# Editing a nanobody against holo-[acyl-carrier-protein] synthase

The nanobody in this study covered a patch of bacterial holo-[acyl-carrier-protein] synthase made of several helical segments and a short connecting loop. The surface offered exposed backbone for hydrogen bonding, aromatic rings for packing, and both acidic and basic side chains.

Target sequence: MRIIGLGIDLADIARVERVFAKYPRFAERCFTPHEREYAFRFAKPERRLAARFAGKEAVMKSMGTGWRRIRWQDVEITGGGKPTVRVYGTAKRRAEMLGVTGFEVTITHTDKDALVFAIALGEH

Starting nanobody sequence: QLQLVESGGGLVQAGGSLRLSCTASGSTYSMGWFRQGPGKEREFVAYINADGTIKYYADSVKGRFTISRDNAKNTLYLQMNSLKSEDTAVYYCAAATSPDSEFNVWGKGTRVTVSS

Backbone model:
Amino acid sequence: MRIIGLGIDLADIARVERVFAKYPRFAERCFTPHEREYAFRFAKPERRLAARFAGKEAVMKSMGTGWRRIRWQDVEITGGGKPTVRVYGTAKRRAEMLGVTGFEVTITHTDKDALVFAIALGEH
Amino acid sequence: QLQLVESGGGLVQAGGSLRLSCTASGSTYSMGWFRQGPGKEREFVAYINADGTIKYYADSVKGRFTISRDNAKNTLYLQMNSLKSEDTAVYYCAAATSPDSEFNVWGKGTRVTVSS
């Protein structure tokens, strides 16, 4: 296993909440059905949504910043304790081009922000 | 221990309406409605935060269902309009008992049957 790239992102939880409240289709455009279903099992889904938003950004950054935009729906962050990453469509094509065979992500947050670190991994 | 009791389920023709209620025995944070149709896993229907300022709906019910709450009565509502046969399910009320918890209290459910 080798590290192909690293990505980190910080998302403001309150901003995600406000955007979600003002733009009802925001969650539909940015999150998969699985990510939404997971988040809406919690008292404060904005924390989970912010973590997923930051996670998608971190994963995209781990695959480079000069490439075509990767669709939000094409990066899926699932699970609670140790999140898993699945890639589809535009994200999967980018991962294949770089030789990425997997990702590792870790999530932390405060009352205000969600922080996600992502590692894109490949084989030697 | 917090208890949730749903009511208002029943048999209704397609295109009809029902209003579900869920009375909590005490204060809650966010609440939601979930449903389980025949042979299906339980799925999310609607969410409302503690003060009622944020609401969210599953795609399948958006525009037809409205979630609301009356905190003075500790009661959650689901207004279901333009009902379809696909809406046939047992509907569950759910609540969080702390601001950072998963929904950890569930009602026993109320059955909704939509006939053609």
């Amino acid at each position: 296993m080798r590290i192909i790239g690293l990505g980190i992102d910080l998302a403001d939880i309150a901003r995600v909440e406000r955007v979600f409240a003002k733009y009802p289709r925001f969650a539909e455009r940015c999150f998969t059905p699985h990510e939404r279903e997971y988040a809406f099992r919690f008292a404060k889904p904005e924390r989970r949504l912010a973590a997923r938003f930051a996670g998608k950004e971190a994963v995209m950054k781990s695959m480079g910043t000069g490439w075509r935009r990767i669709r939000w729906q094409d990066v899926e962050i699932t699970g609670g304790g140790k999140p898993t990453v699945r890639v589809y469509g535009t994200a999967k094509r980018r991962a294949e081009m770089l030789g990425v065979t997997g990702f590792e992500v870790t999530i932390t947050h405060t009352d205000k922000d969600a922080l996600v670190f992502a590692i894109a991994l490949g084989e030697h | 221990q917090l208890q949730l009791v749903e009511s208002g389920g029943g048999l209704v023709q397609a295109g009809g309406s029902l209003r579900l209620s869920c009375t909590a025995s005490g204060s809650t944070y966010s609440m939601g409605w979930f449903r389980q149709g025949p042979g299906k896993e339980r799925e999310f229907v609607a969410y409302i935060n503690a003060d009622g300022t944020i609401k969210y709906y599953a795609d399948s019910v958006k525009g037809r269902f409205t979630i609301s709450r009356d905190n003075a009565k500790n009661t959650l509502y689901l207004q279901m309009n333009s009902l379809k046969s696909e809406d046939t399910a047992v509907y569950y009320c759910a609540a969080a008992t702390s601001p950072d918890s998963e929904f950890n209290v569930w009602g026993k459910g109320t059955r909704v049957t939509v006939s053609s």

Residues are numbered sequentially along each chain, without an antibody numbering scheme. All structures and changes in binding were computed, and none was tested by experiment.

In the starting model, binder Ser30, Tyr47 and Ser101 hydrogen-bonded to the backbone of Ala43 in the target loop. Binder Asp100 and Glu102 formed salt bridges with target Arg47 and Arg41, while binder Tyr56 lay against target Phe20 and Phe40. Each new design was made from, and compared with, the best so far, called the incumbent.

## A96I and P99D

With A96I and P99D, the nanobody was predicted to bind far worse. Binder Ala96 had rested on target Ala43, and binder Pro99 had grazed target Ala43 and Lys44. The variant could not be placed reliably. Crowding by isoleucine or loss of proline's rigidity may have contributed, but the effects could not be separated.

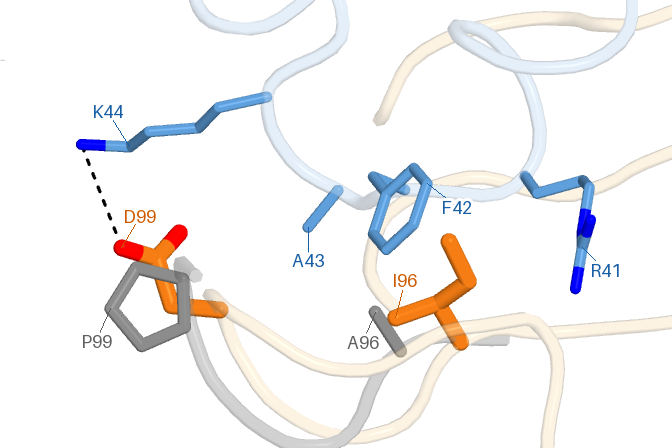
A96I and P99D near target Arg41, Phe42, Ala43 and Lys44, with old side chains in gray, new ones in orange and target residues in blue. Only one of the repeated predictions is pictured each time, with dashes for its possible hydrogen bonds; the text counts only contacts that most of the models share.

## F103L

F103L left predicted binding about the same, and the starting design remained the incumbent. Like phenylalanine, leucine lay against target Arg41 and shared a backbone hydrogen bond with it. The aromatic ring appeared dispensable.

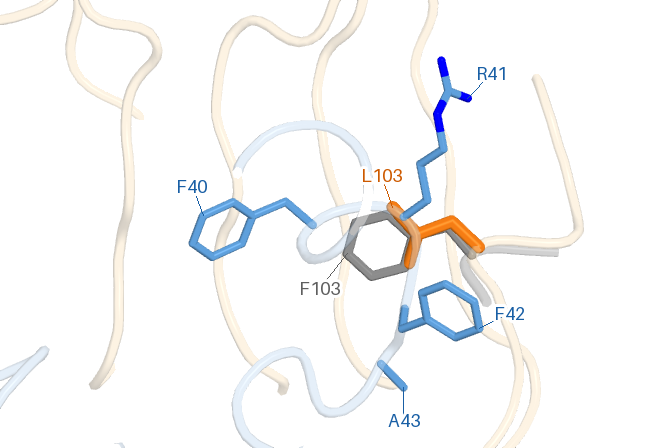
F103L beside target Phe40, Arg41, Phe42 and Ala43.

## Y29G

The Y29G design was predicted to bind better and became the incumbent. Neither residue made a lasting contact with the target. Elsewhere, binder Ile54 reached target Ala21, and binder Phe103 took over from binder Ala96 in packing against target Ala43. Glycine may have let the binder's loop settle differently, though direct contacts did not explain the gain.

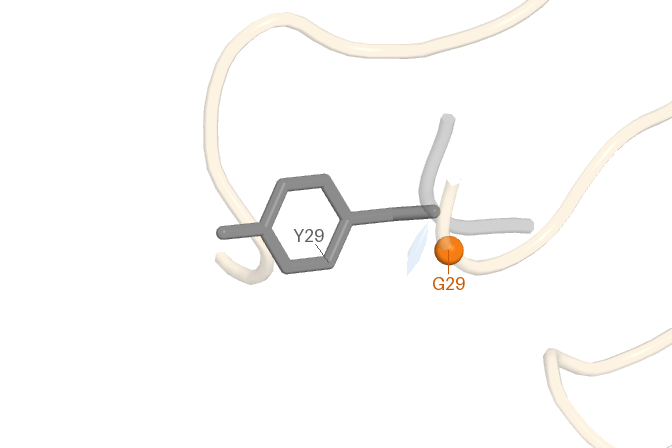
Y29G, with no target residue near enough to be drawn.

## Y47N and S101Y

Combining Y47N with S101Y gave a design predicted to bind worse, and it was set aside. Binder Tyr47 had packed against target Phe40 and Pro45 while hydrogen-bonding to the Ala43 backbone, whereas the shorter asparagine only brushed this region. Binder Tyr101 kept serine's backbone bond to target Ala43. The clearest loss was at position 47, although neither edit was tested alone.

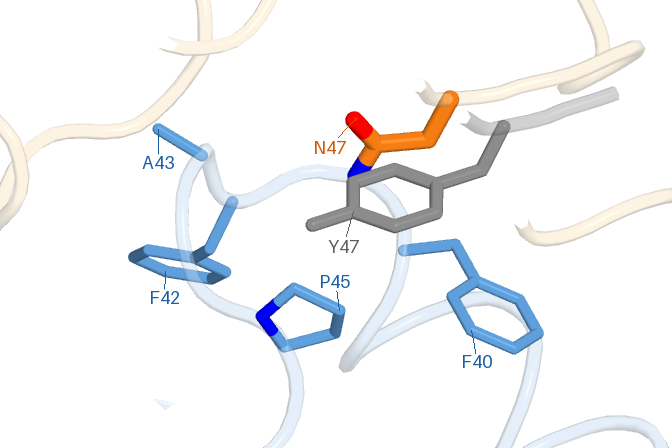
Y47N near target Phe40, Phe42, Ala43 and Pro45.

## Y47T and A96D

The pair Y47T and A96D was predicted to bind far worse and was discarded. No dependable model of the complex emerged. Threonine probably lacked tyrosine's reach toward target Phe40 and Pro45, and aspartate may have put an unpaired charge beside target Ala43.

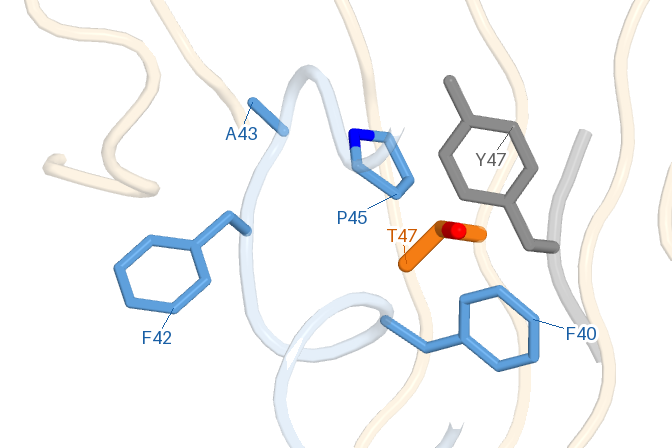
Y47T with target Phe40, Phe42, Ala43 and Pro45.

## Y47V and I54K

Predicted binding was worse after Y47V and I54K, so the incumbent stood. Binder Ile54 had touched target Glu17 and Ala21; lysine gave up Ala21 but formed a salt bridge with Glu17. Binder Val47 lost the hydrogen bond to target Ala43 and scarcely reached Phe40. The new charge pair apparently could not make up for these losses.

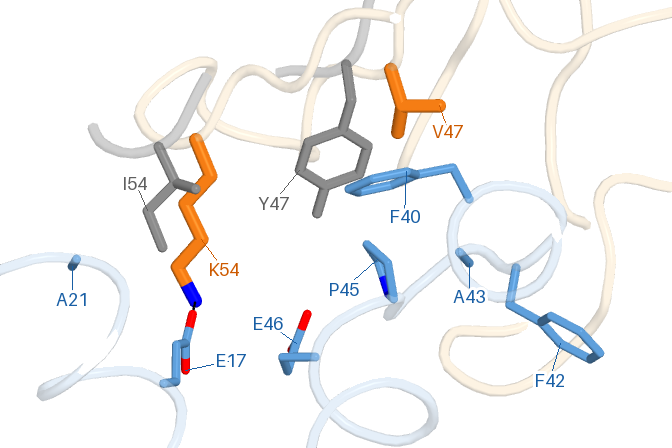
I54K and Y47V among target Glu17, Ala21, Phe40, Ala43 and Pro45.

## E102V and F103L

A design carrying E102V and F103L was predicted to bind far worse and was dropped. Binder Glu102 had lain against target Arg41 and Phe42, but valine touched only Phe42. Binder Leu103 held on to target Arg41 while losing Phe42 and Ala43. Since F103L alone had been neutral in the starting design, removing the acid beside the arginine was the likelier cause.

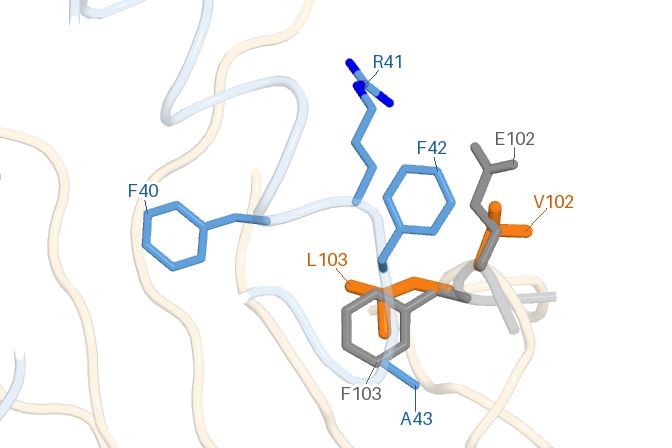
E102V and F103L beside target Phe40, Arg41, Phe42 and Ala43.

## P99F and D100W

Introducing P99F and D100W made predicted binding far worse, and neither was kept. In the incumbent, binder Pro99 rested against target Lys44, and binder Asp100 paired with target Arg47. The variant had no trustworthy placement. Its bulky rings could not replace the salt bridge and may also have distorted the binder's loop.

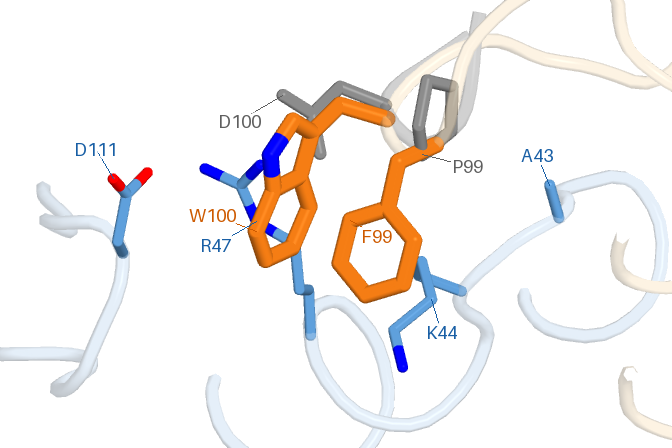
P99F and D100W near target Ala43, Lys44, Arg47 and Asp111.

## Y47N and I54T

Combining Y47N with I54T gave a design predicted to bind better, and both edits joined Y29G in the incumbent. This time binder Asn47 preserved the hydrogen bond to the target Ala43 backbone, though without tyrosine's packing. Threonine, branched like isoleucine but bearing a hydroxyl, stayed against target Glu17 and added a hydrogen bond to it. Binder Tyr56 also gained contact with target Pro45 and a hydrogen bond to target Glu46.

Because Y47N had fared worse alongside S101Y, the benefit plausibly came from binder Thr54 or from the two new residues acting together.

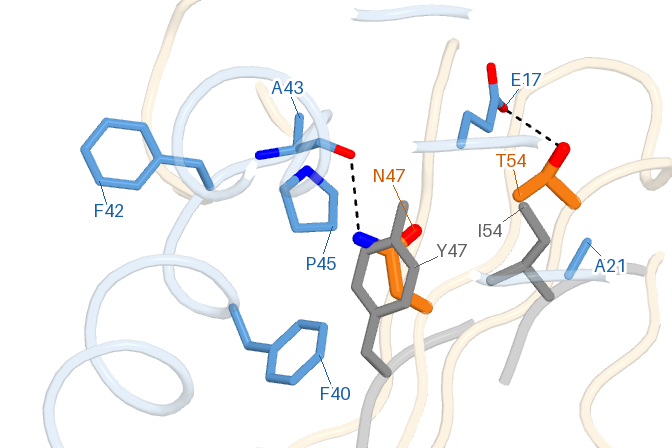
Y47N and I54T with target Glu17, Ala21, Phe40, Ala43 and Pro45.

## F103L with Gly29, Asn47 and Thr54

Tried on this incumbent, F103L was predicted to bind about equally well and was not adopted. Leucine retained the backbone bond to target Arg41 but lost the ring's contacts with target Phe42 and Ala43. Other shifts may have compensated: binder Phe34 met target Arg41, and binder Ala96 met target Ala43.

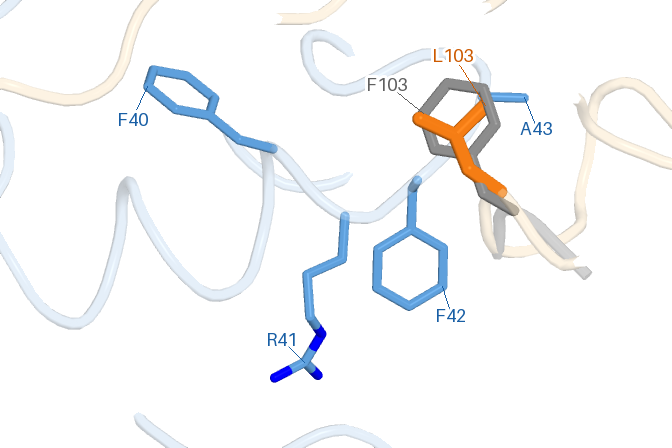
F103L next to target Phe40, Arg41, Phe42 and Ala43.

## F103I

With F103I, the nanobody was predicted to bind far worse, so phenylalanine stayed. The complex was too uncertain to show what became of the backbone bond to target Arg41. Leucine had been tolerated and is the same size as isoleucine, which pointed to shape. Isoleucine branches next to the main chain and may have hindered that close pairing.

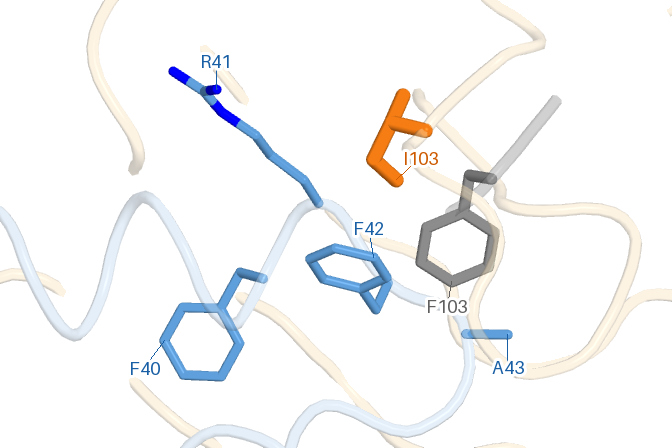
F103I beside target Phe40, Arg41, Phe42 and Ala43.

## S30E and D100E

Together, S30E and D100E were predicted to make binding far worse and were rejected. Binder Glu30 gained a salt bridge with target Lys44 but lost serine's hydrogen bond to target Ala43, while binder Glu100 still paired with target Arg47. The hydrogen bonds from binder Asn47 and Thr54 also disappeared. The longer side chains may have nudged the binder out of position despite their favorable charges.

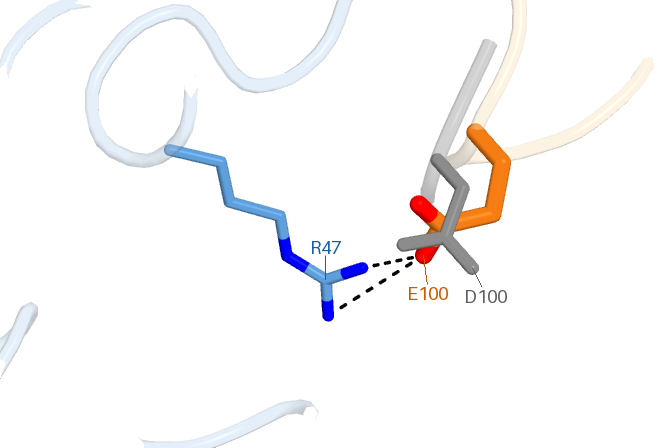
D100E and target Arg47.

## N47Y and E102R

The design with N47Y and E102R was predicted to bind worse and went no further. The restored tyrosine packed against target Phe40 and Pro45, but binder Thr54 lost hold of target Glu17. Binder Arg102 kept contact with target Phe42 while forfeiting the salt bridge to target Arg41. Charge reversal was a plausible cost, though its share could not be isolated.

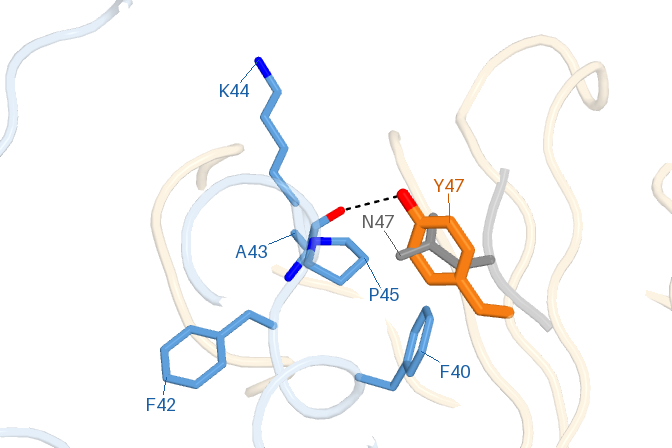
N47Y near target Phe40, Phe42, Ala43, Lys44 and Pro45.

## Y56N and A96R

After Y56N and A96R, predicted binding was far worse, leaving the incumbent in place. Binder Tyr56 had packed against target Phe20, Phe40 and Pro45, a nonpolar surface poorly suited to a small amide. Arginine may also have crowded target Ala43, which alanine had only skimmed. Without a reliable complex, both explanations remained tentative.

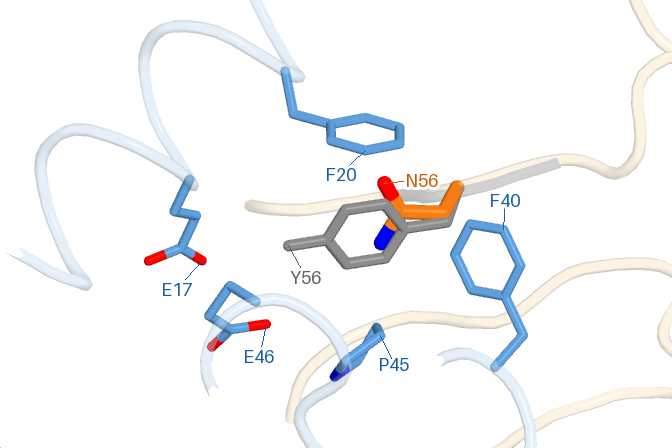
Y56N, laid onto the earlier design's pose, with target Glu17, Phe20, Phe40, Pro45 and Glu46.

## D100E and E102I

D100E with E102I yielded a design predicted to bind far worse, and it was not retained. The original acids had formed salt bridges with target Arg47 and Arg41; the variant's contacts could not be determined with confidence. Lengthening one acid and removing the other probably disturbed this charge pairing.

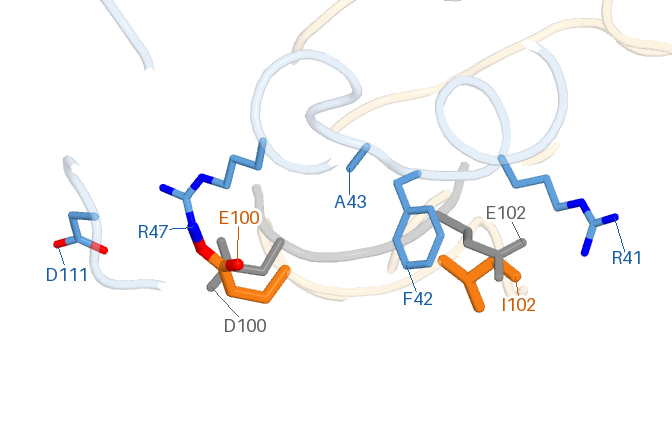
D100E and E102I near target Arg41, Phe42, Ala43, Arg47 and Asp111.

## Y56W and S101Y

The pair Y56W and S101Y was predicted to bind better, and both edits entered the incumbent. Tryptophan gave up tyrosine's hydrogen bond to target Glu46 but kept the contacts with target Phe20, Phe40 and Pro45, and its larger ring also packed against Glu17, Ala21, Glu46 and Leu49. Binder Tyr101 simply maintained the backbone bond to target Ala43. Broader packing was a reasonable explanation, although Y56W was never tested alone.

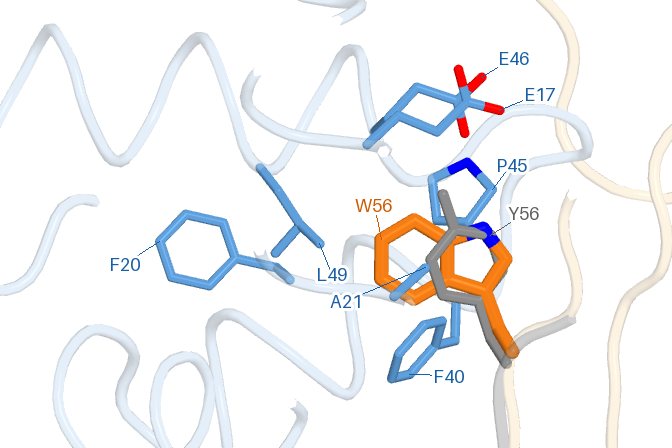
Y56W among target Glu17, Phe20, Ala21, Phe40, Pro45, Glu46 and Leu49.

## A50P and W56Y

With A50P and W56Y, the nanobody was predicted to bind far worse, and the incumbent held. Packing at binder position 56 shrank to target Phe40 and Pro45, and the hydrogen bond from binder Asn47 moved from target Ala43 to Phe42. Binder position 50 made no persistent target contact with either residue, but proline may have strained the backbone and added to the cost of the smaller ring.

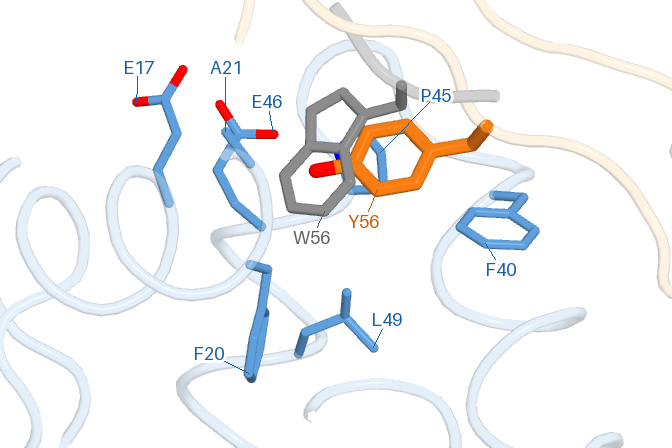
W56Y with target Glu17, Phe20, Ala21, Phe40, Pro45, Glu46 and Leu49.

## Y29G, Y47N, I54T, Y56W and S101Y

The best design carried these five edits. It had a confidently modeled interface and was predicted to bind far better than the starting nanobody.

Final sequence: QLQLVESGGGLVQAGGSLRLSCTASGSTGSMGWFRQGPGKEREFVANINADGTTKWYADSVKGRFTISRDNAKNTLYLQMNSLKSEDTAVYYCAAATSPDYEFNVWGKGTRVTVSS

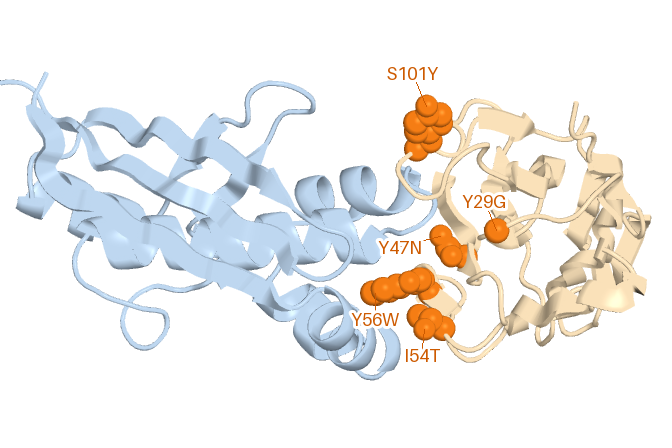
The final complex, with the target in pale blue, the binder in pale orange and side chains that differ from the start as orange spheres.

The predictions favored a binder that gripped the backbone in and beside the target loop. Binder Ser30, Asn47 and the main chain at 101 bonded to target Ala43, and the main chain at 103 bonded to target Arg41, with either phenylalanine or leucine serving there. Around this core, the favored design had a large aromatic at binder position 56 against target Phe20 and Phe40, and a small hydroxyl-bearing residue at 54 facing target Glu17. Binder Asp100 and Glu102 matched target Arg47 and Arg41, while binder Gly29 seemed to help indirectly.

The predictions argued against isoleucine at binder position 103. Less certainly, because the edits came in pairs, they also disfavored removing either acid, using glutamate at 30 or 100, placing valine or threonine at 47, enlarging Ala96, replacing Pro99, introducing proline at 50 and shrinking the ring at 56. New salt bridges did not rescue designs that had lost hydrogen bonds to the target loop.